A tyrosine sits on a helix of the target, a KaiA C-terminal domain-containing protein from the Bacteroidota/Chlorobiota group, with acidic side chains on either side of its ring. A nanobody was modelled against this surface and varied in rounds, each compared with the best design so far, the parent sequence. All structures and outcomes here were computed from predicted complexes and their interfaces, not measured.

Target sequence: MTDYRYILSDLKKHLQNKYGNSIKDVILFGSRARGDSMEFSDYDILIVLNTNYSWRDEDKILDLCYDIDLKYNILIDAHLISKNELNTIRGRQPVFINAIKSGIYA

Starting nanobody: ELQLVESGGGLVQAGGSLTVSCAASGFTFGNYVDHWSRQAPGKERELVATIRTGGRAFYADTVKGRFTISRDNAKNTLYLQMNSLKPEDTAMYYCARQIRGDNTKLYWGQGTQVTVSG

Modelled complex:
């Protein structure tokens, strides 16, 4: 199955199995979401967290994304942002704004 | 210019071993996640192995126990050591590098052919 909506759902479930309600949104953006991706492009995915997160949390979340990479033969480019970061300078960067506004939600 | 160049492919007998290399040039220090993928004729490209910045490695089930991904940061070189090779491992092998950060970039090499006979 190569349907990215199915992959997004499986990724969100996989993350929630470990992190529960701390996982707010899993959003596909970039060329894969627009439908103009090149054959070997990665999957740009924004993971929005309800809670602040440490470097160790990011490491663990990336490890969980690698499980999905291997399951579906894809390369995920995961980006993390907490709800509290959305109203900061980091959250105002175009990459995060565009993902939230125009991305495909799991 | 940022480049990844694979080498070390060739013809090897079933049961044999081979190491392929990926030389990275033009990359500065960074948070790199490196990958090996392969594509056999008539098949989709499949992810074989991933090595993250801290050196932790992840493998496809089809290669676990037989393949080892490693990285020598001093030489800017990624390796895939392939043992107990099978005809099914015949493929073009590609390295890829993700530069992790807010604006993560993905780079691919051109590939090196591995052919397993027997």
């Amino acid at each position: 199955m190569t349907d990215y909506r199915y992959i997004l759902s499986d990724l969100k479930k996989h993350l929630q199995n470990k992190y529960g309600n701390s996982i707010k949104d899993v959003i596909l953006f970039g060329s894969r979401a627009r439908g103009d991706s090149m054959e070997f492009s990665d999957y740009d995915i924004l993971i929005v967290l309800n809670t602040n997160y440490s470097w160790r949390d990011e490491d663990k979340i990336l490890d969980l994304c690698y499980d999905i990479d291997l399951k579906y033969n894809i390369l995920i480019d995961a980006h993390l942002i907490s709800k509290n970061e959305l109203n900061t300078i980091r959250g105002r960067q175009p990459v995060f704004i565009n993902a939230i506004k125009s991305g495909i939600y799991a | 210019e940022l480049q990844l160049v694979e080498s070390g492919g060739g013809l090897v007998q079933a049961g044999g071993s081979l190491t392929v290399s990926c030389a990275a040039s033009g990359f500065t220090f960074g948070n790199y996640v490196d990958h090996w993928s392969r594509q056999a004729p008539g098949k989709e490209r499949e992810l074989v192995a991933t090595i993250r910045t801290g050196g932790r490695a992840f493998y496809a089930d089809t290669v676990k126990g037989r393949f080892t991904i490693s990285r020598d940061n001093a030489k800017n070189t990624l390796y895939l050591q392939m043992n107990s090779l099978k005809p099914e491992d015949t493929a073009m092998y590609y390295c890829a590098r993700q530069i992790r950060g807010d604006n993560t970039k993905l780079y691919w090499g051109q590939g090196t052919q591995v052919t397993v006979s027997g």

Numbering runs sequentially along each chain, not by an antibody scheme. The tyrosine, target Tyr66, lay against binder Val33 in CDR1 and Thr50, Arg52 and Phe58 in CDR2. CDR3 reached the target strand carrying Ile76 and Asp77, while the nanobody's framework covered the target loop residues Phe40 and Leu75.

Round 1 tested Thr104→Lys in CDR3, where the threonine touched and hydrogen-bonded to target Asp77. The mutation was predicted to be harmless but no improvement, and the parent sequence stayed. Lysine formed salt bridges with target Asp42 and Asp44, but the hydrogen bond to Asp77 disappeared, so gains and losses may have cancelled.

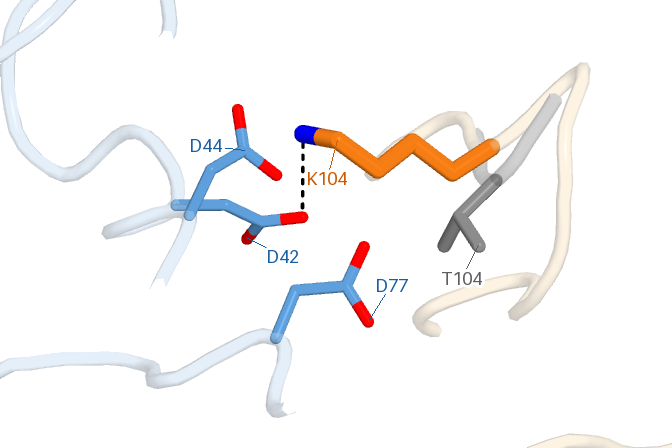
Thr104→Lys with the old binder laid onto the new pose, showing the old side chain in gray, the new in orange, and target Asp42, Asp44 and Asp77 in blue. Throughout, dashed lines are the polar contacts of just the one model drawn; the text follows the consensus of the predictions, so the two can differ.

Round 2 combined Gln98→Gly and Arg100→Tyr in CDR3. The glutamine had hydrogen-bonded to the backbone of target Ile76, and the arginine only grazed target Leu62 and Asp77. The pair was predicted to be harmful. The nanobody could not be placed reliably, leaving no contacts to interpret and no way to divide the blame.

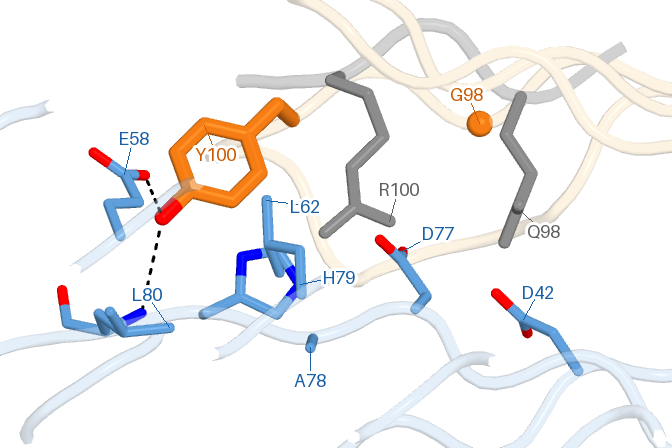
Gln98→Gly and Arg100→Tyr, with target Asp42, Glu58, Leu62 and Asp77 among the residues drawn.

In round 3, Arg56→Phe replaced a CDR2 residue that lay against target Asp63 and formed a salt bridge with it. The prediction was harmful, and the binding position became uncertain. A phenyl ring cannot pair with a carboxylate, so the missing charge was a plausible cause.

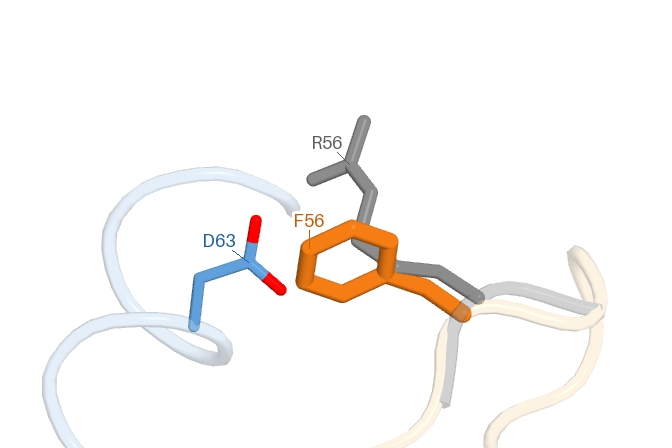
Arg56→Phe beside target Asp63.

Round 4 made Arg100→Gly alone, removing the side chain that brushed target Leu62 and Asp77. This was predicted to be harmful, and no dependable complex emerged. Such light contacts hardly explained the result, though the arginine's charge may have mattered near so acidic a surface.

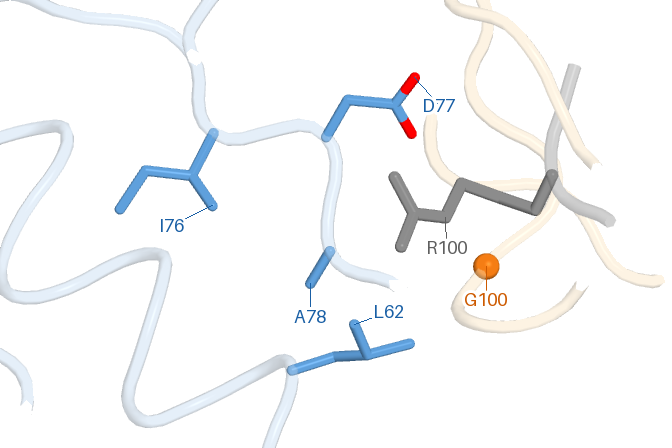
Arg100→Gly near target Leu62, Ile76, Asp77 and Ala78.

Round 5 paired Asn31→Tyr in CDR1 with Tyr59→Trp in CDR2. The asparagine had no consistent partner, and the tyrosine only just reached target Leu70. Together the mutations were predicted to be harmful. The model settled on no clear arrangement, and the sparse original contacts did not reveal why.

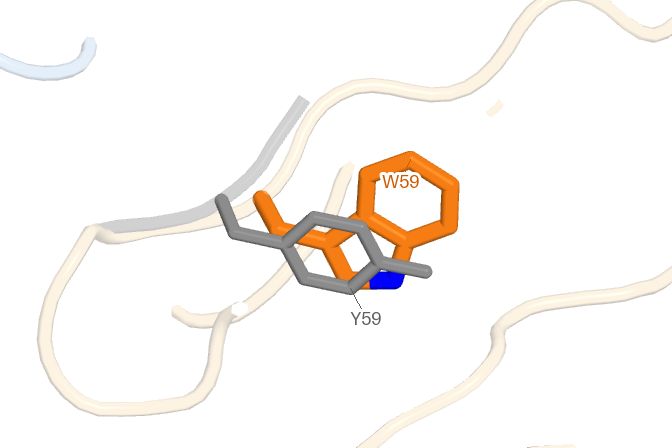
Tyr59→Trp, with no target residue close enough to be drawn.

Round 6 tried Gln98→Arg, changing the CDR3 residue that hydrogen-bonded to the backbone of target Ile76. It was predicted to be very helpful, and this variant became the parent sequence. The arginine formed salt bridges with target Asp42 and Asp77 and rested against the latter. Its long side chain and broad, positively charged tip probably suited the space between these acids. Elsewhere in CDR3, binder Arg100 settled against target Leu62 and binder Asp102 against target Phe96, suggesting a better seat for the whole loop.

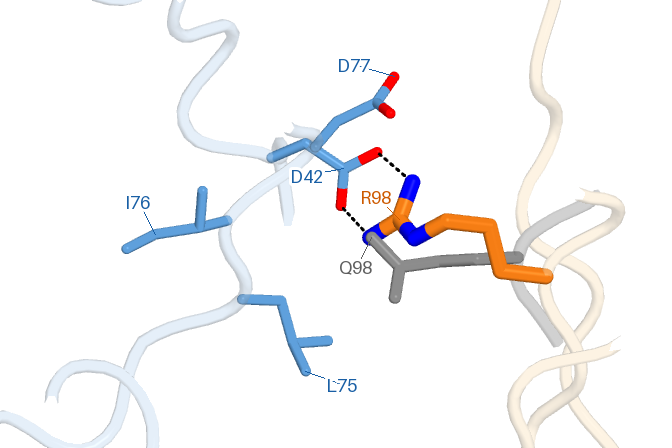
Gln98→Arg among target Asp42, Leu75, Ile76 and Asp77.

Round 7 brought Arg52→His and Phe58→Met into CDR2. Both old residues touched target Asp63 and Tyr66, and the arginine made salt bridges with target Asp59 and Asp63. The combination was predicted to be very harmful. No trustworthy pose resulted, perhaps because the fit against the helix had been altered in two places at once.

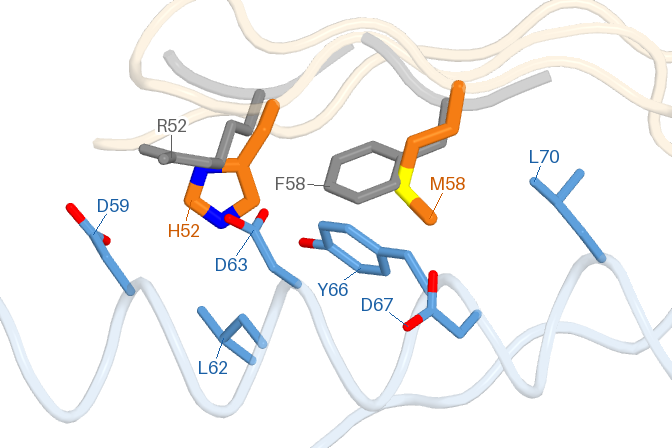
Arg52→His and Phe58→Met facing target Asp59, Asp63, Tyr66 and their neighbours.

Round 8 joined His35→Ile in CDR1, where histidine touched target Leu75, with Arg98→Phe, where arginine bridged target Asp42 and Asp77. These mutations were predicted to be harmful. Isoleucine still met Leu75 and phenylalanine lay against both acids, but without salt bridges. Covering carboxylates with a nonpolar ring was a likely cost, although neither mutation was tested alone.

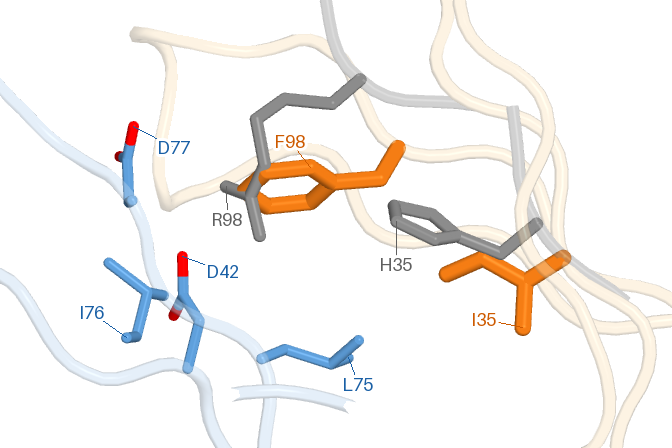
His35→Ile and Arg98→Phe with target Asp42, Leu75, Ile76 and Asp77.

In round 9 the mutations were Thr50→Val, against target Tyr66, and Leu106→Ile, against target Asp42. The prediction for the pair was harmful. Valine kept the tyrosine contact, whereas isoleucine only skimmed target Asp42 and Leu75, and binder Asp102 left target Phe96. Branching closer to the backbone may have loosened the CDR3 fit, though losing the threonine hydroxyl could also have mattered.

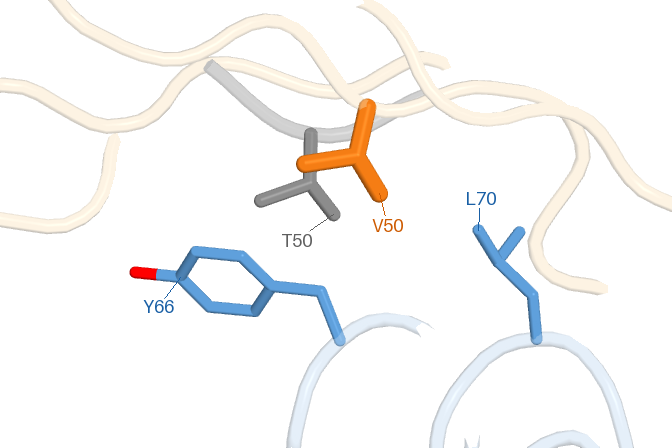
Thr50→Val next to target Tyr66 and Leu70.

Round 10 tested Arg98→Lys with Thr104→Asn. Both old side chains engaged target Asp77, and the arginine also paired with target Asp42. This variant was predicted to be harmful. Asparagine preserved the hydrogen bond to Asp77, while lysine kept the Asp42 salt bridge and bonded to the backbone of target Ile76. The lost salt bridge to Asp77 was one possible explanation.

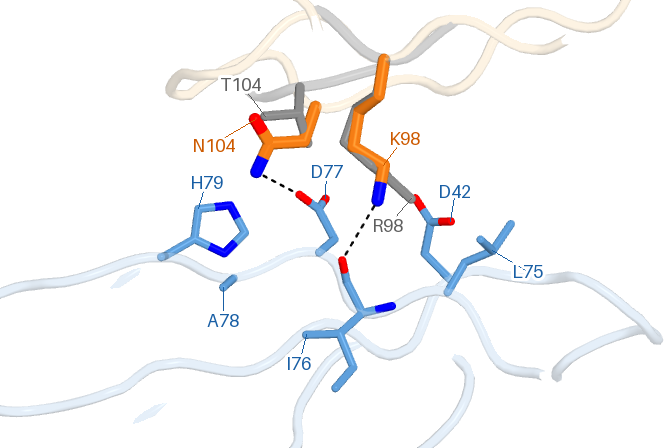
Arg98→Lys and Thr104→Asn with target Asp42 and the stretch from Leu75 to His79.

Round 11 made Arg52→Leu, at the residue that lay across target Tyr66 and paired with target Asp59 and Asp63. The change was predicted to be very harmful, and it left the complex poorly defined. A branched hydrocarbon probably made a bad neighbour for those acids, taking up room while offering no polar partner.

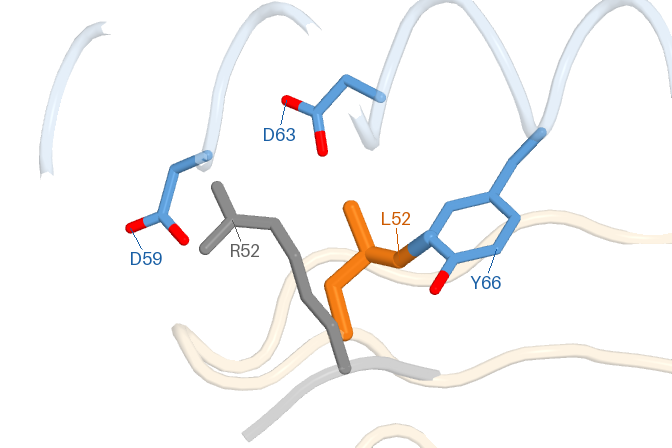
Arg52→Leu beside target Asp59, Asp63 and Tyr66.

Round 12 introduced Arg100→Val. In the current parent sequence, this arginine formed salt bridges with target Glu58 and Asp77, touched Leu62 and hydrogen-bonded to the backbone of Ala78. Its replacement was predicted to be very harmful. No reliable placement was found, but a short, uncharged valine presumably could not supply those polar interactions.

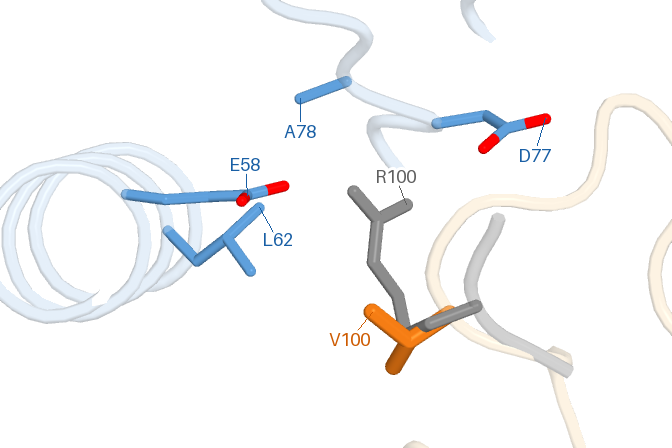
Arg100→Val amid target Glu58, Leu62, Asp77 and Ala78.

Round 13 isolated Arg98→Lys, at the bridge between target Asp42 and Asp77. On its own it was predicted to be harmful. Here lysine bonded to the backbone of target Ile76 and paired with neither acid. Positive charge alone therefore seemed insufficient, perhaps because lysine's compact amino group cannot span partners as arginine's flat guanidinium can.

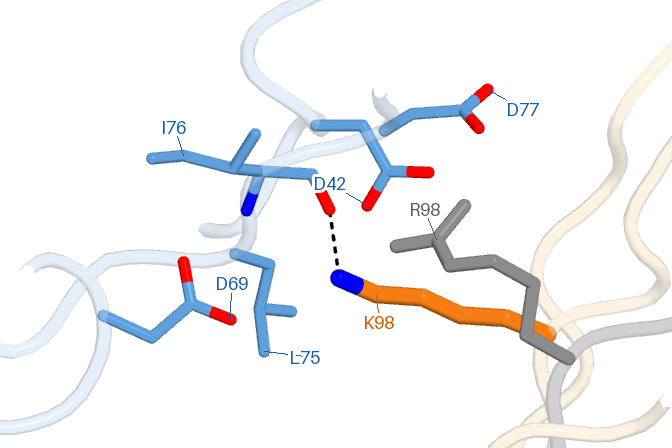
Arg98→Lys with target Asp42, Asp69, Leu75, Ile76 and Asp77.

Round 14 examined Arg52→His by itself, again replacing the partner of target Asp59, Asp63 and Tyr66. The predicted effect was very harmful. Histidine retained only the tyrosine contact. Farther away, binder Arg98 lost its salt bridge to target Asp77, and binder Asp102 parted from target Arg90 and Phe96. The rigid ring may have shifted how the whole nanobody sat.

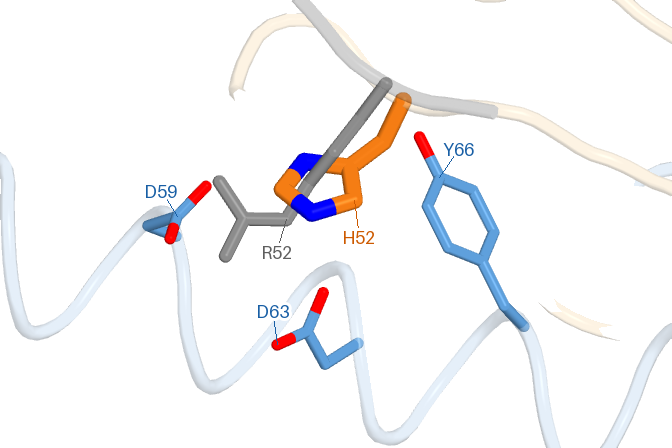
Arg52→His near target Asp59, Asp63 and Tyr66.

In round 15, Arg100→Tyr changed the residue that reached target Glu58, Leu62, Asp77 and Ala78. It was predicted to be very harmful. Tyrosine made only glancing contact with Asp77, and binder Thr50 came away from target Tyr66. Since glycine and valine had also fared badly, this position appeared to need arginine's combination of reach and charge.

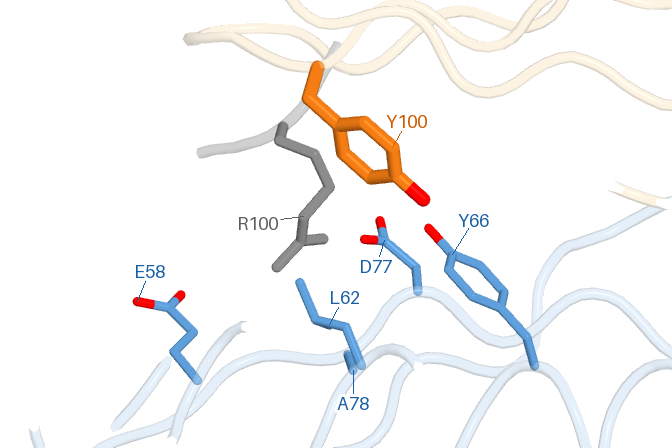
Arg100→Tyr with target Glu58, Leu62, Tyr66, Asp77 and Ala78.

Round 16 tried Thr104→Val, putting a methyl in place of the hydroxyl on the residue that hydrogen-bonded to target Asp77. The swap was predicted to be harmful. Valine held no lasting contact, and binder Asp102 lost target Arg90 and Phe96. Because threonine and valine are so alike in shape, the polar group was probably what counted.

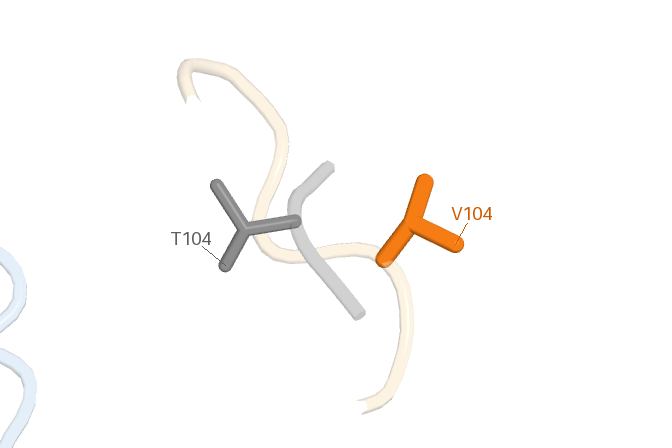
Thr104→Val with the old binder laid onto the new pose and no target residue near enough to be drawn.

Round 17 combined Arg98→His and Leu106→Tyr. The arginine had paired with target Asp42 and Asp77, and the leucine had touched Asp42. The pair was predicted to be harmless, roughly level with the parent sequence, and was not carried forward. Histidine hydrogen-bonded to target Tyr66 and Asp77, while the new tyrosine spread over target Asp42, Leu75 and Asp77. Hydrogen bonding and broader packing together may have compensated for the missing salt bridges.

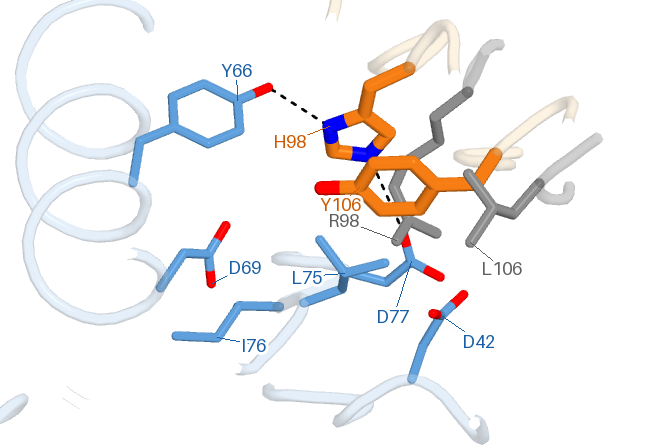
Arg98→His and Leu106→Tyr with target residues including Asp42, Tyr66, Leu75 and Asp77.

Round 18 tested Thr104→Ser, where threonine both touched and hydrogen-bonded to target Asp77. The mutation was predicted to be helpful and joined Arg98 in the parent sequence. Serine kept the hydrogen bond without the packing, and binder Asp102 gained contact against target Arg90 and a hydrogen bond to target Gln93. Dropping the methyl while keeping the hydroxyl may have let the loop settle more comfortably.

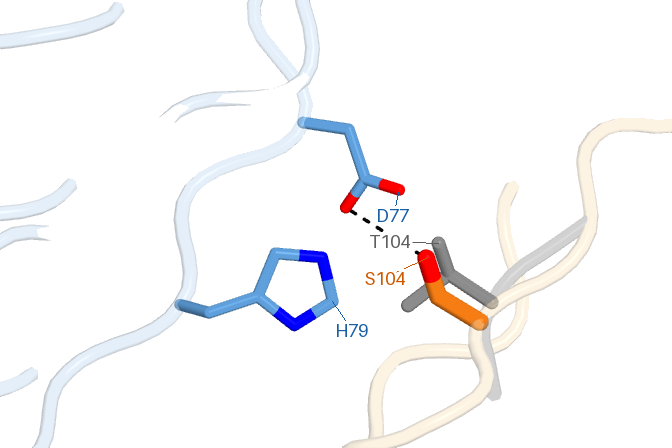
Thr104→Ser beside target Asp77 and His79.

Round 19 paired Gly30→Asp in CDR1 with Arg52→Ser. The glycine had no regular target contact, while the arginine formed salt bridges with target Asp59 and Asp63 and lay against Tyr66. Together they were predicted to be helpful, and both were kept. Binder Asp30 found no stable partner, Ser52 touched target Tyr66, and binder Arg100 now paired with target Asp59. A small polar serine may have allowed an adjustment that histidine and leucine did not. However, those had been tested without Ser104 or Asp30, and neither new mutation could be credited alone.

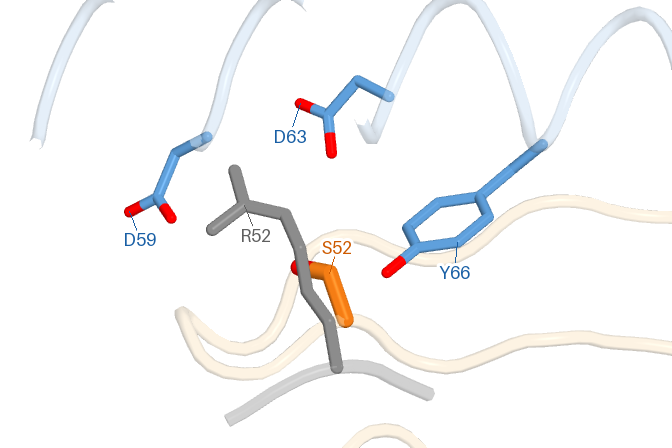
Arg52→Ser facing target Asp59, Asp63 and Tyr66.

The best design of the series carried Gly30→Asp, Arg52→Ser, Gln98→Arg and Thr104→Ser. It ranked far above the starting nanobody, and its interface was predicted with confidence.

Final sequence: ELQLVESGGGLVQAGGSLTVSCAASGFTFDNYVDHWSRQAPGKERELVATISTGGRAFYADTVKGRFTISRDNAKNTLYLQMNSLKPEDTAMYYCARRIRGDNSKLYWGQGTQVTVSG

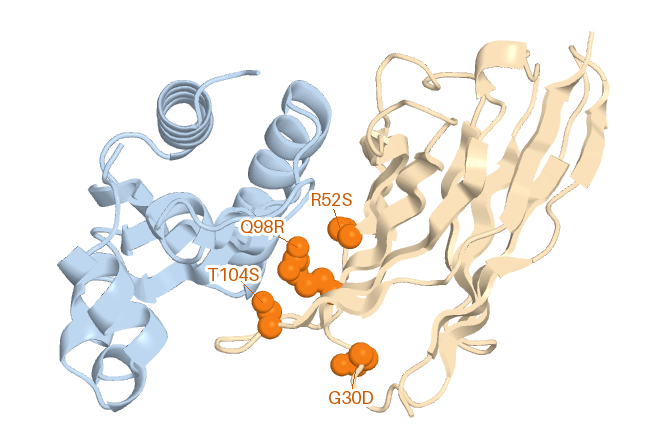
The whole final complex, with the target in pale blue, the binder in pale orange and the side chains that differ from the start as orange spheres.

Overall, the predictions favored a binder that met this target's acids with well-placed arginines: Arg98 between target Asp42 and Asp77, Arg100 toward target Glu58 and Asp59, and Arg56 at target Asp63. At binder position 104 they preferred a small hydroxyl side chain bonded to target Asp77, and binder Asp102 supplied the opposite charge for target Arg90. Packing completed the modelled interface, with binder Val33, Thr50, Ser52 and Phe58 around target Tyr66, binder His35, Leu47 and Trp108 on target Leu75, and binder Arg45 and Trp108 on target Phe40.

The predictions disfavored phenylalanine at binder position 56, glycine, valine or tyrosine at 100, and valine at 104. At 98, lysine was no substitute for arginine, and histidine matched it in a variant that also carried Tyr106. At 52 they accepted arginine, or serine alongside Asp30, and weighed heavily against histidine and leucine.